Shaping a nanobody against an argininosuccinate lyase C-terminal domain-containing protein

The surface we are looking at is mostly helical, with acidic side chains lying beside aliphatic and aromatic ones. It belongs to our target, an argininosuccinate lyase C-terminal domain-containing protein from Pentapetalae, and a nanobody covers it.

Here is the target: MGDHNSSQASYIHLVHHLIEECIVLNMGKEECMDALFKHANIKPIITSTVWKELEKENKEFFEAYERRREEIATEKETARIIQDLLSRTTI

And here is the starting nanobody: QVQLQESGGGLVQAGGSLRLSCAASGNTDIIKIMGWYRQAPGKEREFVAAISTSGGPTYADSVKGRFTISRDNAKNTVYLQMNSLKPEDTAVYYCASTLRTYWGQGTQVTVSS

Co-folded model of the target and the binder:
């Protein structure tokens, strides 16, 4: 009745869920590893292992996700530059 | 338990448009990223698009610019607007909780040349 695989499966499901939350927050793998270690005391190697398994099963999604993260970062920097220029310019 | 139900598939001529819907029901609090996958006969399932509860869409390169994914969080429903359809878009389209094991039954999209 006491099933070690059941406890490990529950832990892996928790890590999977937390990684999904990190992705909703637009975080990359390293940011996720740091956050889960800092806030949930999850060893980074465990987070990295689960993340890599998700990447293998969802290769196209993760490639597109990282591209989107890059696009967002570029858009934010462009907006910051324009806002800064507008605050200096009298029209 | 989460149930996903697709609708909106059908037959359309190349260059045409279709809008797919996927309604999630059950214990939907655990579904943060939903999306679409497709499988053509004799091919592996491939990613099409996904969207999170925060509204950020992610697209496969093959559909970017032609397909638009959107989400109505109040209805737990995700939509895929498919424009400029090509014969190579012919497939069974599956709604899925991306990164999770919940899948819909699939809806057939057939694009005739």
């Amino acid at each position: 009745m006491g099933d070690h695989n059941s406890s490990q499966a529950s832990y892996i499901h928790l890590v999977h869920h937390l990684i999904e939350e990190c992705i909703v927050l637009n975080m990359g793998k390293e940011e996720c590893m740091d956050a889960l270690f800092k806030h949930a005391n999850i060893k980074p190697i465990i987070t990295s292992t689960v993340w890599k398994e998700l990447e293998k099963e969802n290769k196209e999604f993760f490639e597109a996700y990282e591209r989107r993260r890059e696009e967002i970062a570029t858009e934010k920097e462009t907006a910051r530059i324009i806002q800064d220029l507008l605050s200096r310019t009298t029209i | 338990q989460v149930q996903l139900q697709e609708s909106g598939g059908g037959l359309v001529q190349a260059g045409g448009s279709l809008r797919l819907s996927c309604a999630a029901s059950g214990n939907t609090d655990i579904i943060k990223i939903m999306g679409w996958y497709r499988q053509a006969p004799g091919k592996e399932r491939e990613f099409v698009a996904a969207i999170s509860t925060s509204g950020g869409p992610t697209y496969a390169d093959s559909v970017k610019g032609r397909f638009t994914i959107s989400r109505d969080n109040a209805k737990n429903t995700v939509y895929l607007q498919m424009n400029s359809l090509k014969p190579e878009d012919t497939a069974v389209y599956y709604c899925a909780s991306t990164l999770r094991t919940y899948w819909g039954q699939g809806t057939q999209v057939t694009v005739s040349s």

Every structure and outcome you will see is a prediction, with no binding experiment behind it. Numbering runs sequentially along each chain, without an antibody numbering scheme.

At the outset, the binder's CDR1 lies against target E20, E21, I23 and V24. CDR2 reaches from V24 across to F61, A64 and Y65, while CDR3 meets H16, E20, N58, F61 and F62. The framework adds contacts that include salt bridges to R67 and E71. All changes are in the binder, and each mutant is made from the best design at that point, which we call the parent.

1. In the S54Y, T58I mutant, the predicted interaction with the target is weakened. Both changes are in CDR2. S54 hydrogen bonds to the backbone of target V24, whereas tyrosine only rests against that residue. I58 keeps threonine's contacts with target F61, A64 and Y65. The lost bond is a plausible cost, even though CDR3 gains backbone hydrogen bonds, but we cannot separate the two changes here.

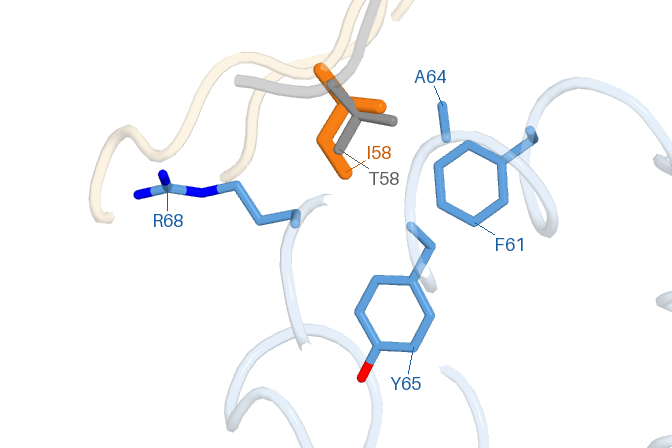
T58I beside target F61, A64, Y65 and R68, with the old side chain gray, the new one orange and target residues blue. Only one of the repeated predictions is pictured each time, with dashes for its possible hydrogen bonds; the text counts only contacts that most of the models share.

2. We assess S52R, S54Y and G56D, all in CDR2, and the binder is predicted to underperform the parent. Arginine extends beyond serine's contact with target V24, reaching Y65 and hydrogen bonding to N26 and the I23 backbone. D56 forms a salt bridge with target R68, which glycine only grazes. However, the bond from S54 goes again, as does the bridge from framework K64 to target E71. The new polar contacts apparently fail to compensate.

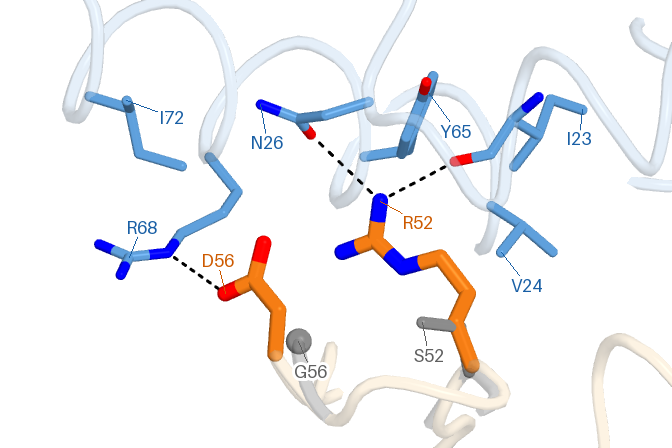
S52R and G56D with target I23, V24, N26, Y65 and R68.

3. For the I33A, T53A mutant, predicted binding deteriorates sharply, and the model cannot place the binder reliably. In the parent, I33 of CDR1 sits against target E20 and I23, while T53 of CDR2 only brushes V24. Alanine removes most of isoleucine's nonpolar bulk, so I33A is the likelier culprit, though it is not tested alone.

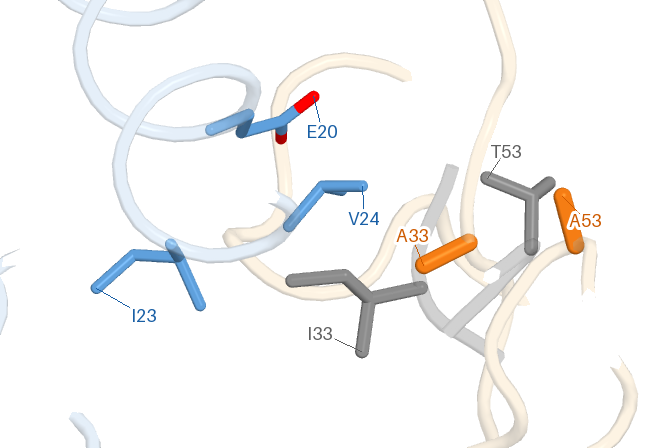
I33A and T53A near target E20, I23 and V24.

4. After I33H, L99H and R100V, the binder is expected to hold the target far more loosely than the parent does. No dependable complex emerges, so we have only the old contacts to go on. Polar rings replace I33 and L99, the CDR3 leucine that nestles against target N58, F61 and F62. Valine cannot reproduce R100's salt bridge to target E20. Any of these could hurt.

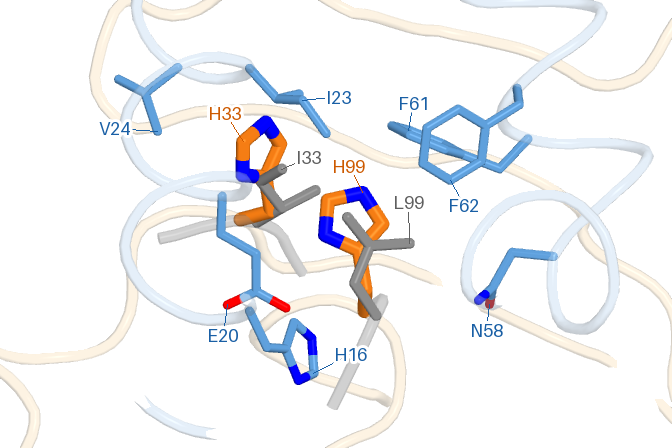
L99H and I33H among target H16, E20, I23, F61 and F62.

5. With K32H alone, the modelled interaction is weakened. This CDR1 lysine lies along target E21 and V24 and forms a salt bridge with E21. Histidine, shorter and mostly uncharged, keeps only the V24 contact. We can infer that lysine's reach, its charge or both suit this acidic stretch of helix.

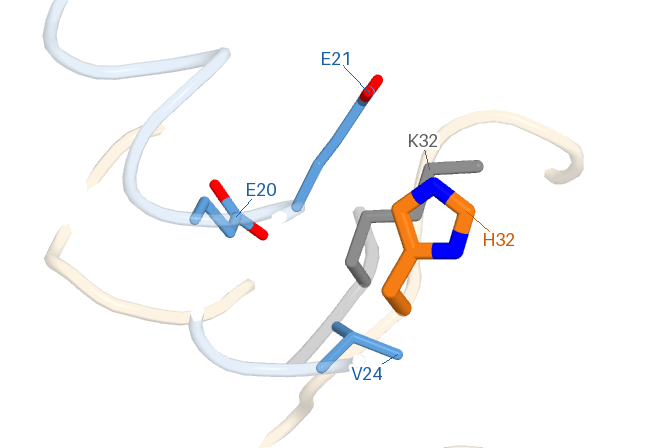
K32H facing target E20, E21 and V24.

6. Next we assess L99N, and the binder is predicted to underperform the parent badly, with no trustworthy bound arrangement. Leucine lies against target F61 and F62, while its backbone hydrogen bonds to H16. Asparagine is similar in size, but its amide is costly to bury without partners. This single change suggests that position 99 needs a hydrophobic side chain.

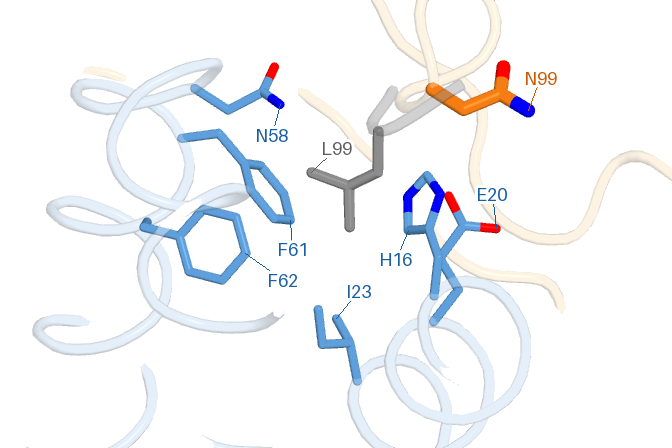
L99N with target H16, N58, F61 and F62.

7. For S54F, L99R and R100H together, binding probably deteriorates a great deal, and again the binder's placement is uncertain. Phenylalanine lacks the hydroxyl of S54, arginine brings a charge to the aromatic site that L99 occupies, and histidine is a poor substitute in R100's salt bridge with target E20. The result fits L99N, without singling out any one change.

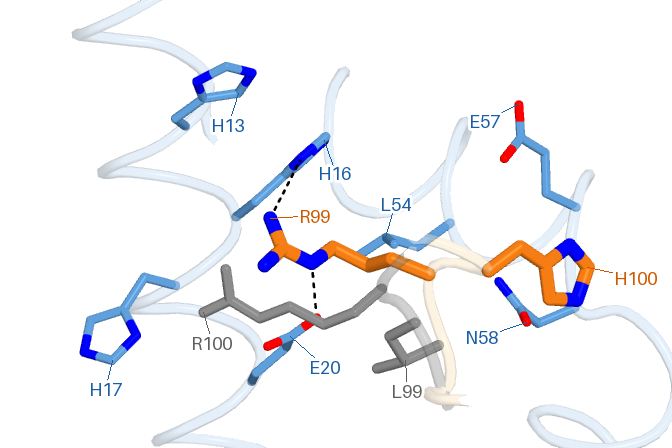
L99R and R100H near target H16, E20, L54, E57 and N58.

8. After I33D, S52F and G56A, the predicted hold on the target is much looser than the parent's, and no convincing complex is found. Aspartate would put a negative charge next to target E20 and remove I33's nonpolar contact with I23. Phenylalanine might also crowd target V24, where S52 sits. G56 has little contact to lose.

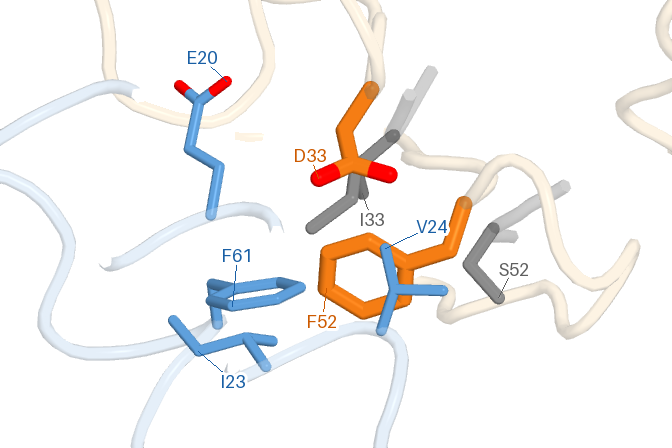
I33D and S52F beside target E20, I23, V24 and F61.

9. In the T58I, L99W mutant, the computed interaction is strengthened, and this becomes the parent. Tryptophan keeps leucine's contacts with target F61 and F62, gives up N58, reaches E20, I23 and L54, and hydrogen bonds to the H16 backbone. I58 adds target R68 to threonine's contacts. Binder K32, I33 and T98 also gain hydrogen bonds with target E20. The larger ring seems to fill the space between the helices better, though the two changes share the credit.

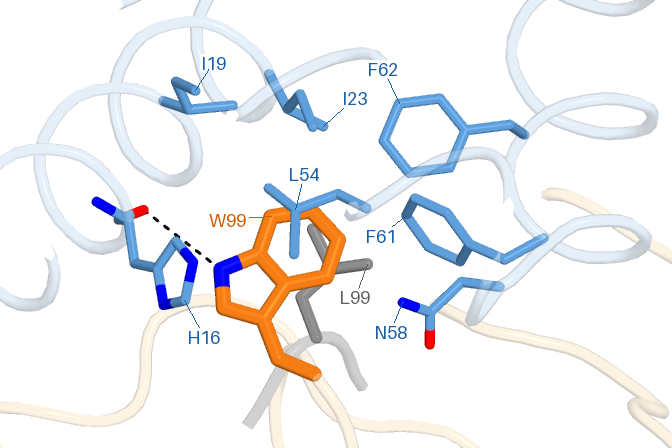
L99W among target H16, I19, I23, L54, F61 and F62.

10. We assess I33T with Y59D, and the binder is predicted to fall far below the parent. T33 keeps the backbone hydrogen bond to target E20, but loses isoleucine's close fit against E20, I23 and F61. Position 59, in CDR2, only skims target A64 and R67 before and after. The visible loss is at 33, although removing the tyrosine could also unsettle the binder itself.

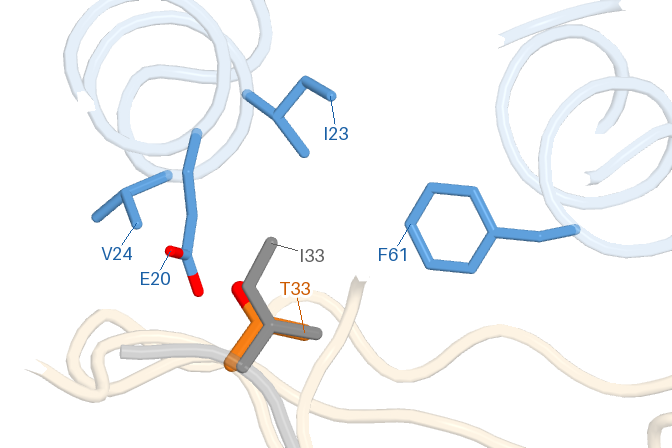
I33T with target E20, I23, V24 and F61.

11. For the CDR2 mutant S54Y, G56S, Y59G, binding probably deteriorates. Once more, tyrosine leans on target V24 without serine's hydrogen bond. S56 finds no lasting partner, and G59 loses a faint contact with target R67. Every mutant with an aromatic residue at 54 has fared worse so far, though always alongside other changes.

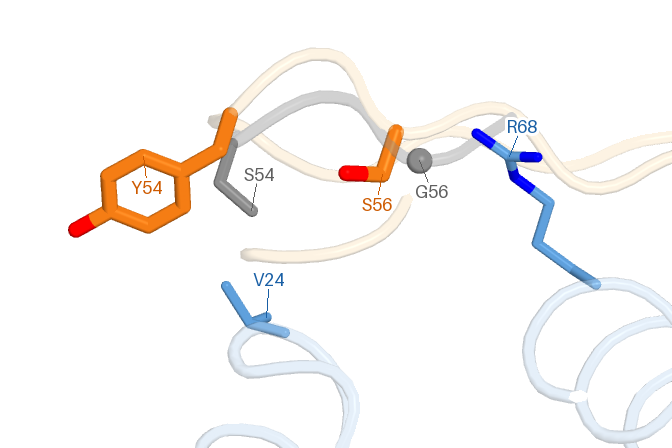
S54Y and G56S near target V24 and R68.

12. After I30Y, G56L and R100Y, the binder is expected to hold on more loosely than the parent. Y30 in CDR1 gains target H17, and L56 gains N26 and R68, where the old residues hardly engage. In this parent, R100 hydrogen bonds to target N58 and the E57 backbone, and tyrosine merely lies against N58. Binder K64 also sits near the like charge of target R67. These costs may outweigh the added contact.

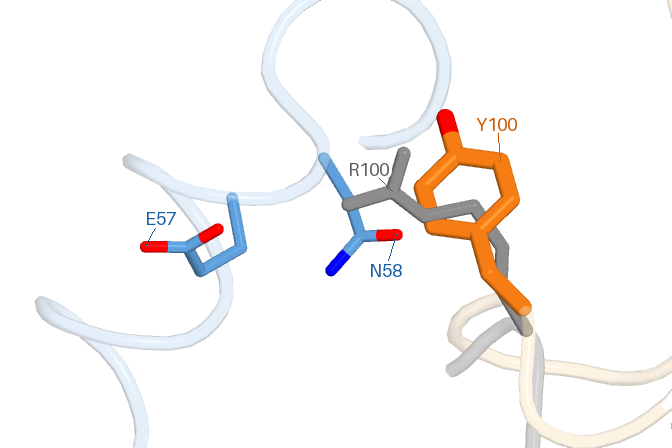
R100Y beside target E57 and N58.

13. In the T98V mutant, the predicted interaction is strengthened, and we carry the change forward. This CDR3 threonine touches target E20 and hydrogen bonds to it. Valine has nearly the same shape, with a methyl in place of the hydroxyl. It gives up the bond, stays against E20 and adds F61. Meanwhile, binder W99 picks up target N58, and I33 loses F61. Nonpolar contact appears to be worth more here than the hydrogen bond.

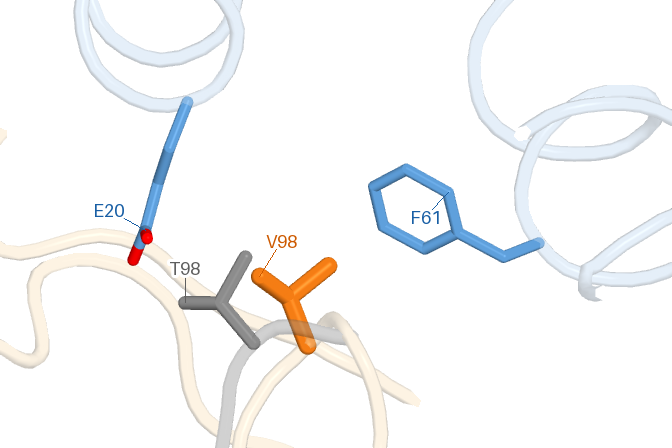
T98V with target E20 and F61.

14. We assess G56L, P57A and I58V, and the binder is predicted to outperform the parent, so all three CDR2 changes stay. L56 settles against target Y65, which glycine does not reach. A57 loses proline's backbone hydrogen bond to target R68, and V58 keeps all of isoleucine's partners. Binder K32 also gains target H17. The leucine contact is a tempting explanation, but G56L also appears in mutant 12, which fares worse, so its value may depend on its neighbours.

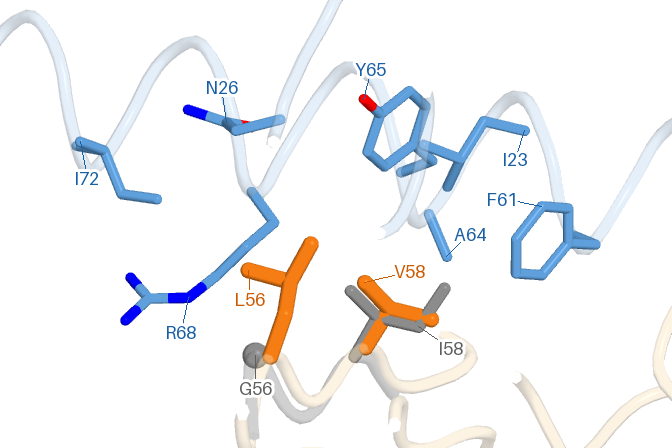
I58V and G56L near target N26, F61, A64, Y65 and R68.

15. For I33F, S52D and Y59H, predicted binding deteriorates severely. F33 retains most of isoleucine's contacts, including the backbone bond to target E20, but no longer nestles against that residue. D52 places a charge against nonpolar target V24, and H59 loses the backbone hydrogen bond that Y59 now makes to target R67. Binder S54 loses its bond too, and L56 leaves target Y65. CDR2 seems broadly disturbed, and a restored salt bridge from binder K32 to target E21 does not rescue it.

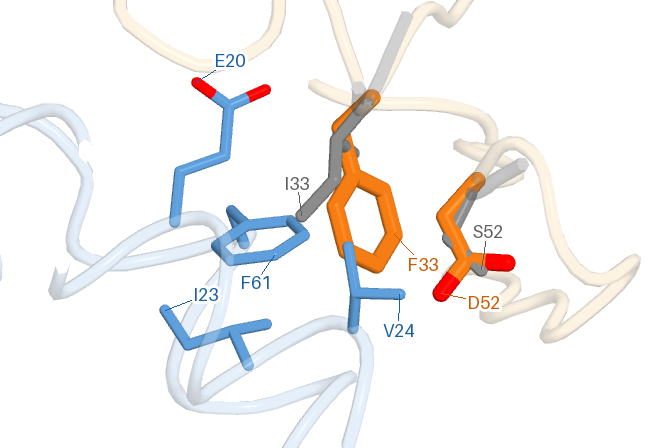
I33F and S52D facing target E20, I23, V24 and F61.

16. After V58T, the binder is predicted to hold on far more loosely than the parent. This restores the starting residue and reverses the kind of swap we saw at 98. Threonine still meets target A64, Y65 and R68 but loses F61, and binder K32 loses target H17. As a lone change, it is good evidence that this position favors a nonpolar side chain, probably because a hydroxyl suits the aromatic patch poorly.

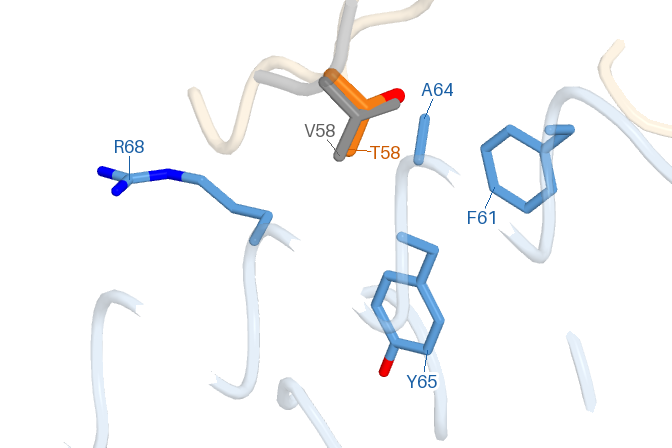
V58T among target F61, A64, Y65 and R68.

17. In the I31H, S52N, V98Q mutant, the modelled interaction is greatly weakened. Glutamine loses valine's contact with target F61 and scarcely reaches E20. H31 in CDR1 loses a marginal contact with E20, while N52 stays against target V24. Binder K32 shifts from target H17 and E20 toward E21 and V24. A polar residue at 98 is a reasonable suspect given T98V, but the other changes may contribute.

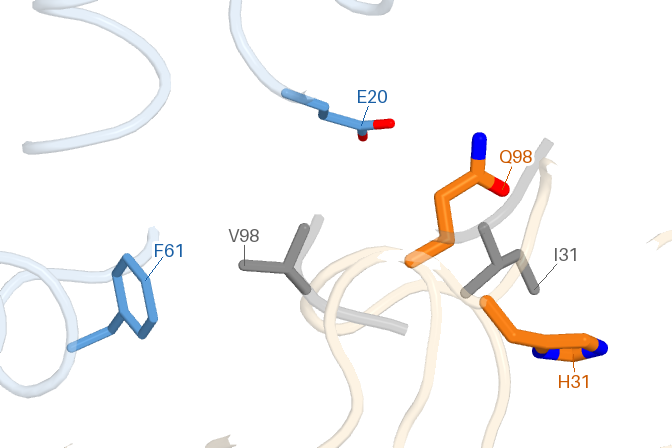
V98Q and I31H near target E20 and F61.

18. We assess D29N with I33T, both in CDR1, and the binder is predicted to underperform the parent. N29 loses only a fleeting contact with target H17. T33 again keeps the backbone bond to target E20 while losing the side-chain contacts, here with E20, I23, V24 and F61. The bond alone seems insufficient without isoleucine's nonpolar bulk.

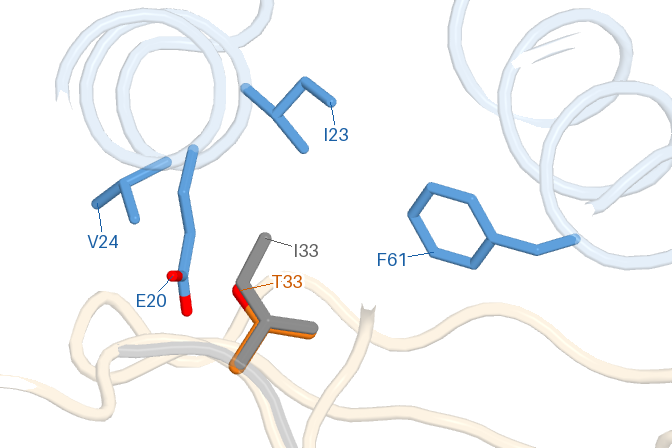
I33T beside target E20, I23, V24 and F61.

The best design overall is mutant 14, which differs from the start by G56L, P57A, T58V, T98V and L99W. It is predicted to bind far better than the starting nanobody, and its interface is modelled with confidence.

Its sequence is: QVQLQESGGGLVQAGGSLRLSCAASGNTDIIKIMGWYRQAPGKEREFVAAISTSGLAVYADSVKGRFTISRDNAKNTVYLQMNSLKPEDTAVYYCASVWRTYWGQGTQVTVSS

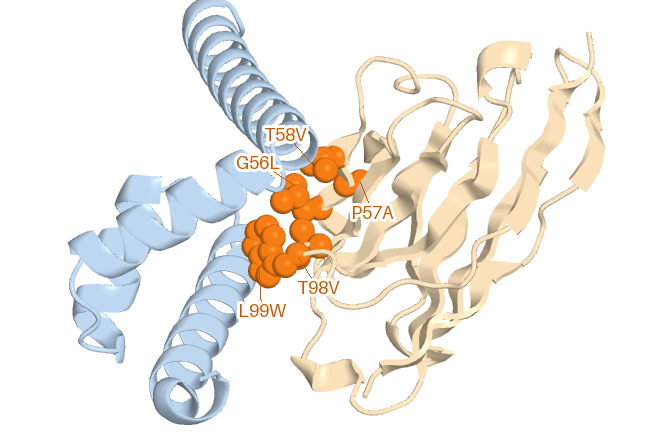
The final complex, with the target pale blue, the binder pale orange and side chains that differ from the start shown as orange spheres.

So what does this target want? Above all, the predictions favor nonpolar cover around its F61. Binder W99 lies among target I23, L54, F61 and F62, valines at 58 and 98 both meet F61, and I33 links that ring to target I23 and V24. Single changes support hydrophobic residues at 58, 98 and 99. The case for isoleucine at 33 comes from combined changes, though every replacement there accompanies a predicted loss. L56 extends the cover to target Y65.

Around this core, the predictions favor keeping lysine at 32 along the target's acidic helix, a small serine at 52 against V24, and serine at 54 to bond with the V24 backbone. They also favor arginine at 100 beside target E57 and N58, and tyrosine at 59 beside R67. Of these, only K32 is tested alone. The framework contributes as well, with F47 against target E60 and F61, and salt bridges from D61 and K64 to target R67 and E71.

What the predictions disfavor is polar or charged side chains in the core, any shrinking of I33, and aromatic rings at 54. An added salt bridge at the edge is no guarantee of improvement, and the favored designs are those that keep the target's hydrophobic patch well covered.